User: The target is the UspA domain-containing protein from Prochlorothrix hollandica.

Target sequence: MTTQPIASTQTETIPEPLLQPLTVRKILVALDQSPAAPKVFNQALSLATAYQSKLKILSCIANNSPTVAMAPGDFLGAEIYGVDTGTAVAIAEQQMHKSLEDLQLWLQQYAEVATRKGIPTEFDYFCGEPGPSICAAAQEWGSDMVVVGRRGRKGLSEILLGSVSNYVLHHAPCSVLTVQGQS

Starting minibinder sequence: SSEEYRLQIERFDRRKEELLEQLKEAKENGASEEEILKILAAIVRVLKRKFKYIVNSQRQKMSSAQ

Model: All structures and outcomes here are model predictions, and none has been tested in the lab.

User: The first candidate mutates the binder with E33K and L40F. On its second helix, E33 touches the target's L76, and L40 lies against the target's P72, F75 and L76. What happens?

Model: It scores level with the start, which remains the running best. K33 only grazes L76, while F40 keeps leucine's partners and reaches the target's T85. The ring seems to fit without adding much.

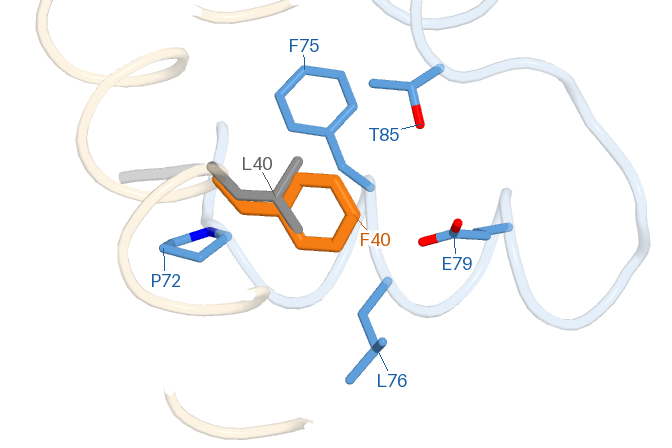
L40F beside the target's P72, F75, L76 and T85, with the old side chain gray, the new one orange and target residues blue. Throughout, dashed lines are the polar contacts of just the one model drawn; the description keeps to bonds found in a majority of the models.

User: What about K16Y, E33L and L37F? K16, on the first helix, touches the target's V89 and forms a salt bridge with its E93. E33 meets the target's L76, and L37 its P72.

Model: This candidate is predicted to bind worse and is dropped. Y16 keeps V89 but loses the salt bridge, L33 hardly reaches L76, and F37 stays on P72. The lost charge pair is a plausible cause, though it is not isolated.

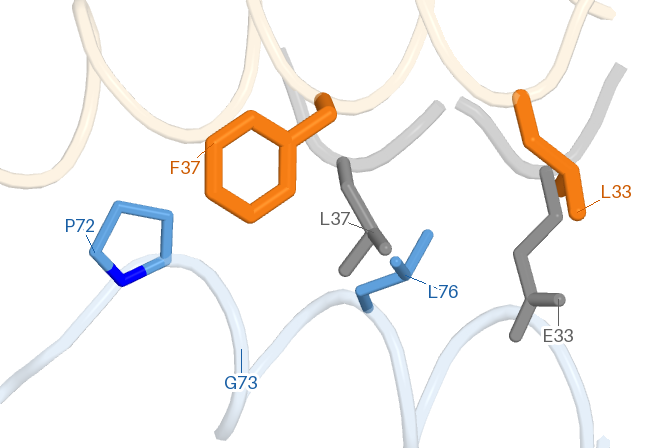
L37F and E33L near the target's P72, G73 and L76.

User: And E17N? E17 is on the first helix, with no lasting target contact.

Model: The modelled interface is about as good as before, so the start stays. N17 finds no steady partner either, which probably explains why removing the charge matters little.

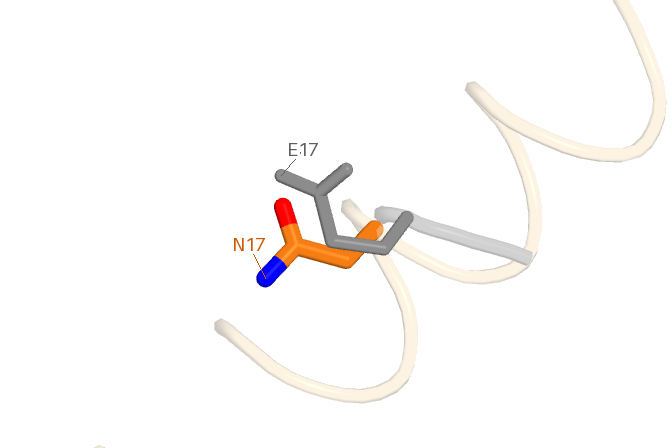
E17N, with no target residue close enough to draw.

User: What does L37W do, given that L37 rests on the target's P72?

Model: It ties with the running best and is not kept. W37 covers the target's P72 and G73, while the binder's E33 loses the target's L76. Aromatic rings often sit well on proline, but extra bulk apparently earns nothing here.

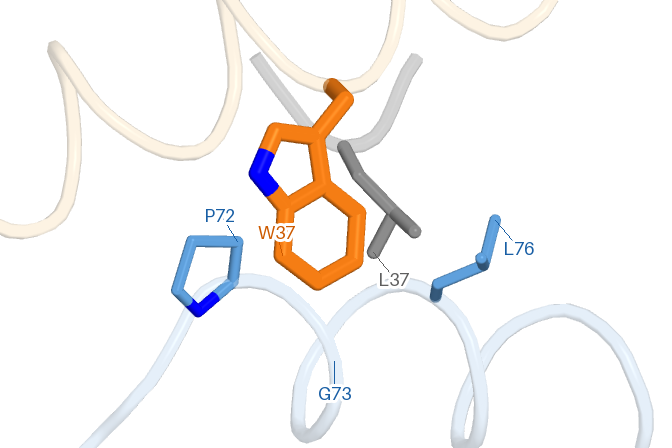
L37W with the target's P72, G73 and L76.

User: Next come K48T and M62W, on the second helix. K48 hydrogen-bonds to the backbone of the target's M70, and M62 touches the target's Q104, F123 and Y125.

Model: Predicted binding is essentially unchanged, and neither is kept. T48 bonds to the target's V68 backbone instead, and W62 shifts to the target's Q108, A111 and T121 while retaining F123. These look like even trades.

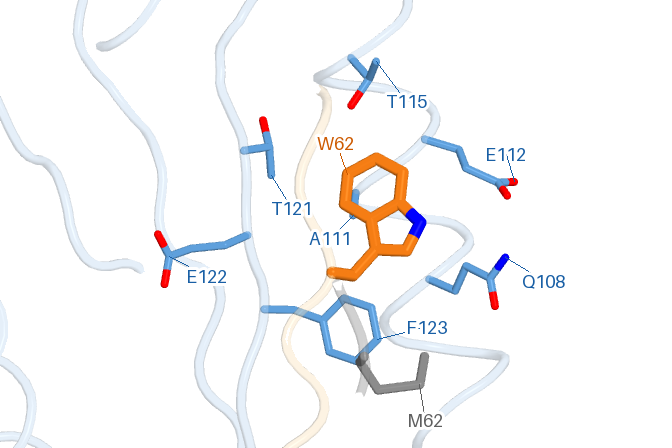
M62W among the target's Q108, A111, T121 and F123.

User: How about K52L with Q60N? K52 leans on the target's C127, and Q60 has no regular partner.

Model: The pair scores alongside the start, which stays. L52 still touches C127 and N60 still has no steady contact, so the interface seems little altered.

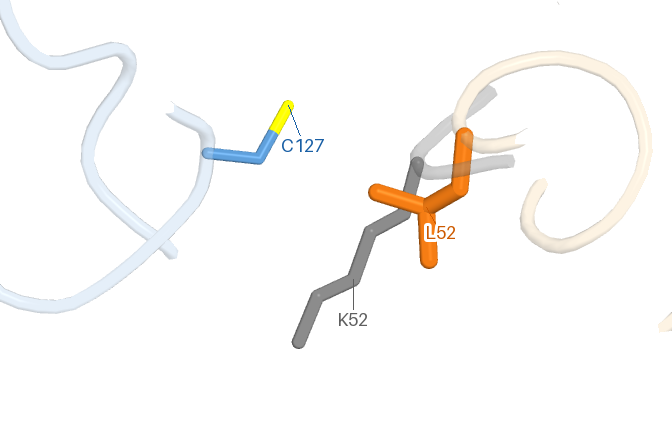
K52L next to the target's C127.

User: And L37V, shortening the side chain on the target's P72?

Model: The prediction holds steady, and the running best with it. V37 only brushes the target's P72 and L76. Since valine and tryptophan both pass, this position probably contributes little.

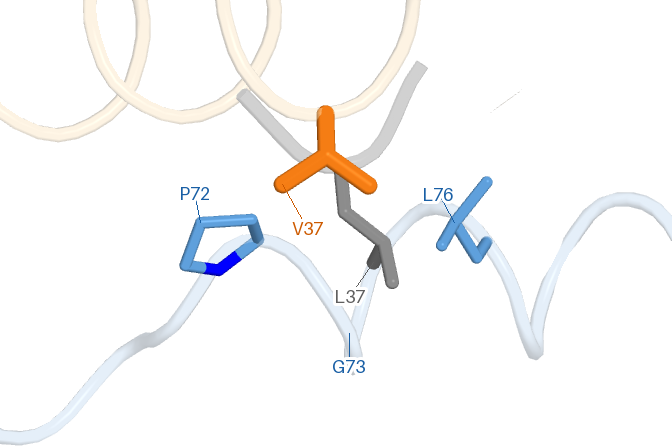
L37V near the target's P72, G73 and L76.

User: Now F51H, V55Y and S63A. F51 nestles among the target's I61, T67, V68, M96 and L100. V55 meets the target's I61, L100 and Y125 to C127, and S63 skims its F123.

Model: The modelled interface deteriorates sharply, and all three are discarded. H51 retains only the target's V68 and M96. Y55 reaches the target's L103 and bonds to its L100 backbone, A63 skims its T121, and the binder's Q58 loses a hydrogen bond to the target's Q104. A smaller, polar ring at 51 probably fills this hydrophobic patch poorly, and tyrosine may crowd it, but their effects cannot be separated.

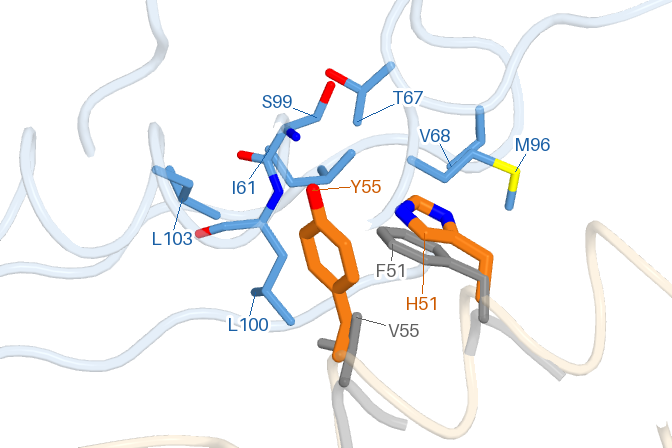
V55Y and F51H amid the target's I61, V68, M96, L100 and L103.

User: What of L40H, K48Q and M62L? L40 lies on the target's P72, F75 and L76, K48 bonds to its M70 backbone, and M62 touches its Q104, F123 and Y125.

Model: This candidate is predicted to bind better and becomes the running best. H40 keeps leucine's partners and adds a hydrogen bond to the target's T85. Q48 bonds to the target's V68 backbone, L62 keeps Y125, and the binder's I43 now meets the target's F75. Histidine may help by offering both a flat face and polar atoms, though the credit belongs to the set.

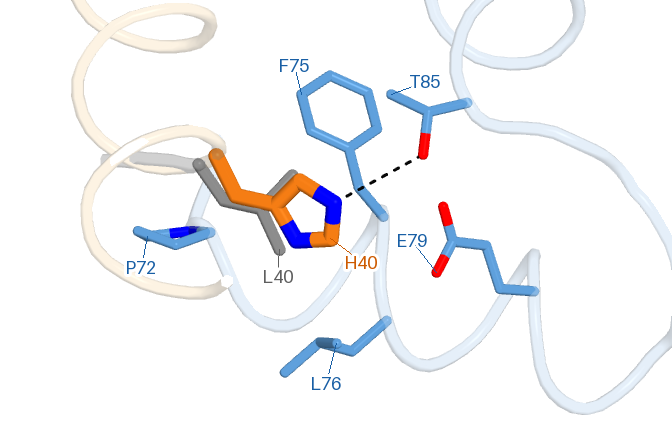
L40H with the target's P72, F75, L76 and T85.

User: From there, what do L23V and Q58S do? L23, on the first helix, touches the target's T85, and Q58 hydrogen-bonds to its Q104.

Model: The modelled interface improves, and both enter the running best. V23 draws back from T85, and S58 bonds to the target's Y125 instead. The binder's H40 now bonds to the target's P72 backbone, and its L62 reaches the target's F123. Shorter side chains may let the helices settle differently, but neither mutation is isolated.

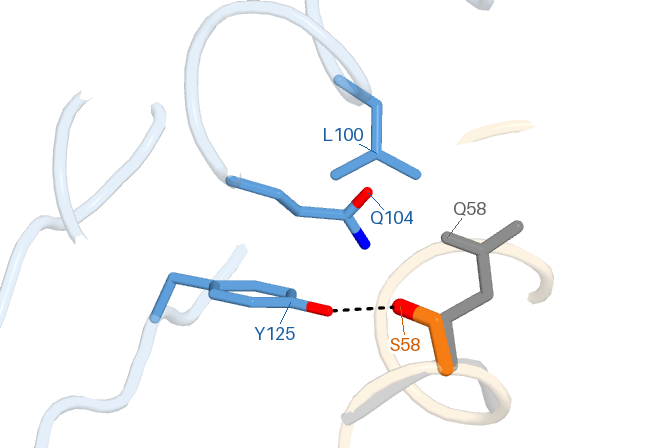
Q58S near the target's L100, Q104 and Y125.

User: And E33R, where E33 touches the target's L76?

Model: It scores on a par with the running best and is left out. R33 makes only glancing contact with L76, a hydrophobic neighbor that presumably favors neither charge.

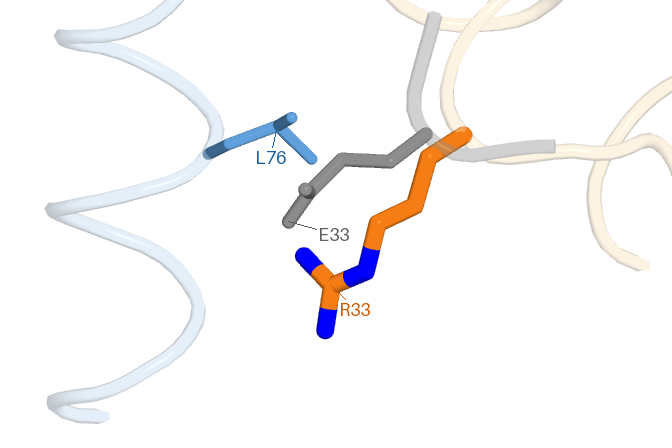
E33R beside the target's L76.

User: What about the reversions V23L and H40L? V23 grazes the target's T85, while H40 lies on its P72, F75 and L76 and bonds to the P72 backbone.

Model: The candidate scores below the running best, so V23 and H40 stay. L23 regains T85, and L40 keeps the packing but cannot make the hydrogen bond. The binder's L20 also loses the target's T85 and G86, and its I43 loses F75. Either the missing bond or the shifted packing could be responsible.

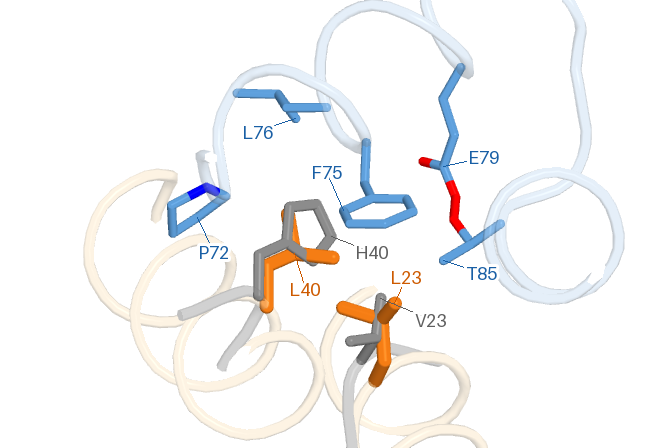
H40L and V23L by the target's P72, F75, L76 and T85.

User: Then H40K with A41S? H40 has those same contacts, and A41 touches the target's P72.

Model: Predicted binding stays about the same, and the running best stands. K40 gives up histidine's contacts for a salt bridge with the target's E79, and S41 scarcely meets P72. The charge pair may compensate, suggesting that more than one polar solution works here.

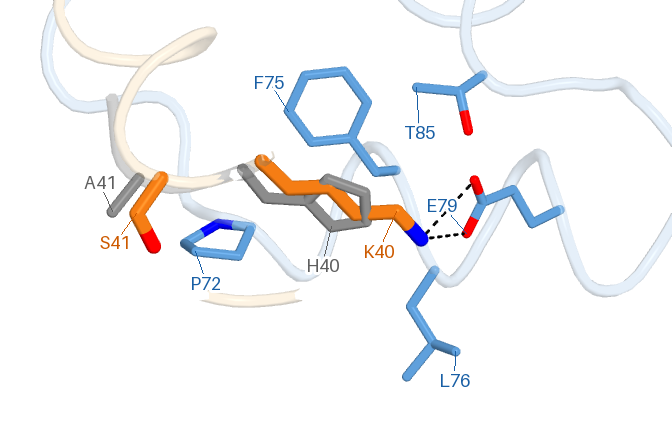
H40K and A41S near the target's P72, F75, L76 and E79.

User: How do K16R, L20T and R59M fare? K16 touches the target's V89 and pairs with its E93, and L20 covers its T85 and G86. R59 pairs with the target's D124, bonds to its Y125 backbone and lies along Y125 and F126.

Model: They are predicted to bind worse and are set aside. R16 preserves lysine's contacts, T20 keeps only T85, and M59 has no stable partner. Losing arginine's charge and hydrogen bonding against the target's strand is the likeliest cause, though T20 may contribute.

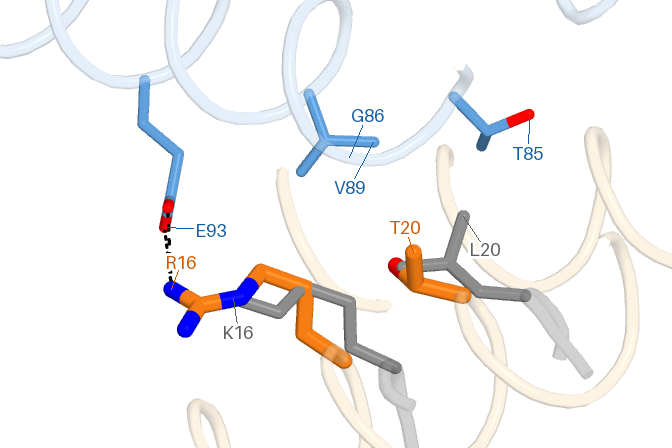
L20T and K16R with the target's T85, G86, V89 and E93.

User: And L20A with L47K? L20 covers the target's T85 and G86, and L47, midway along the second helix, touches its M70, V89 and E93.

Model: This candidate scores far below the running best and is dropped. The prediction cannot place the binder reliably, so there are no new contacts to interpret. Burying a charge beside M70 and V89 while trimming L20 could plausibly disrupt the packing.

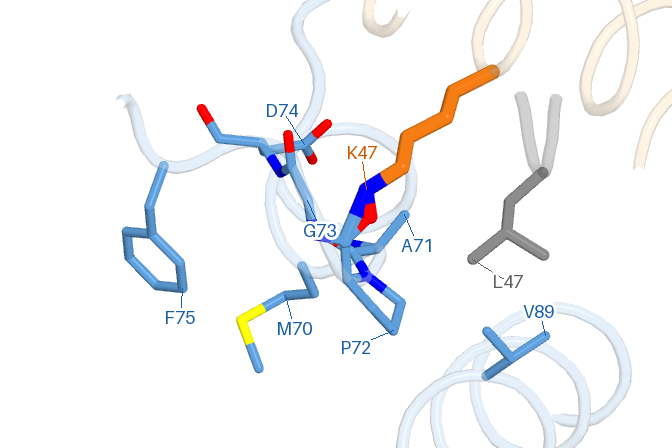
L47K with the target's M70, P72, F75 and V89.

User: What does K52L do alone? In the running best, K52 touches the target's C127 and hydrogen-bonds to its N63.

Model: The modelled interface improves, making this the running best. L52 keeps C127 and gives up the hydrogen bond. Leucine may suit the nonpolar cysteine, but the contacts do not explain the gain. The same mutation made no difference alongside Q60N in the starting design, so context may matter.

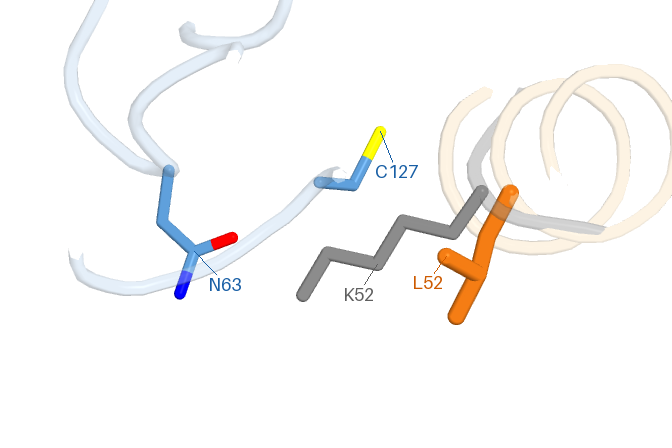
K52L near the target's N63 and C127.

User: And I43F? I43, on the second helix, touches the target's F75 and V89.

Model: It is predicted to bind worse, so I43 stays. F43 has the same partners, but the binder's F51 loses the target's L100. The larger ring may nudge the helix out of position.

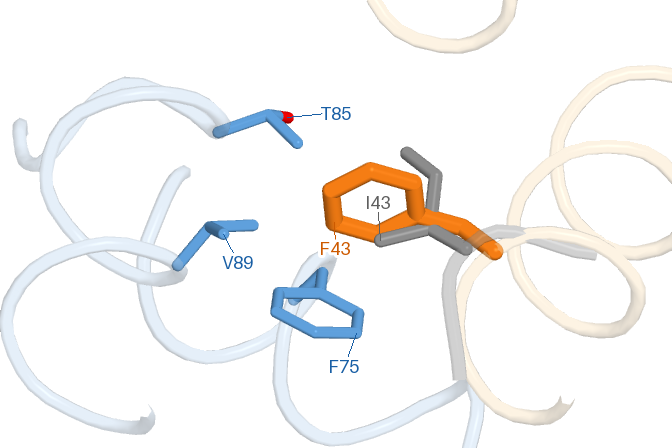
I43F among the target's F75, T85 and V89.

User: Which design is best overall, and what does this target want?

Model: The best carries L23V, L40H, K48Q, K52L, Q58S and M62L. It is predicted to bind far better than the start, with a confidently modelled interface.

Final sequence: SSEEYRLQIERFDRRKEELLEQVKEAKENGASEEEILKIHAAIVRVLQRKFLYIVNSSRQKLSSAQ

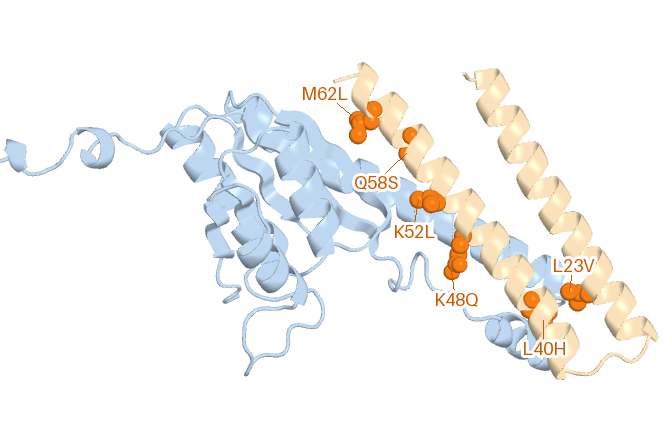
The final complex, with the target pale blue, the binder pale orange and side chains that differ from the start as orange spheres.

The predictions favor a hydrophobic stripe along the binder's second helix. I43, V44 and L47 cover the target's M70, F75 and V89, while F51 and V55 meet the patch around its I61 and L100. Leucine suits binder position 52 beside the target's C127, and L20 on the first helix covers the target's T85 and G86.

Around that stripe, they favor polar partners: the binder's K16 and K50 for the target's E93, R59 for its D124 and Y125 backbone, and histidine or lysine at 40 near its P72 and E79. Binder Q48 and S58 supply hydrogen bonds, with L62 on the target's F123 and Y125. Most of this evidence comes from combined mutations or modelled contacts alone.

Binder positions 17, 33 and 37 appear to offer little. The predictions argue against extra bulk at 43 and, less directly, against polar or charged residues at 47 and 51, a large ring at 55, a smaller side chain at 20, and losing the positive charge at 16 or 59.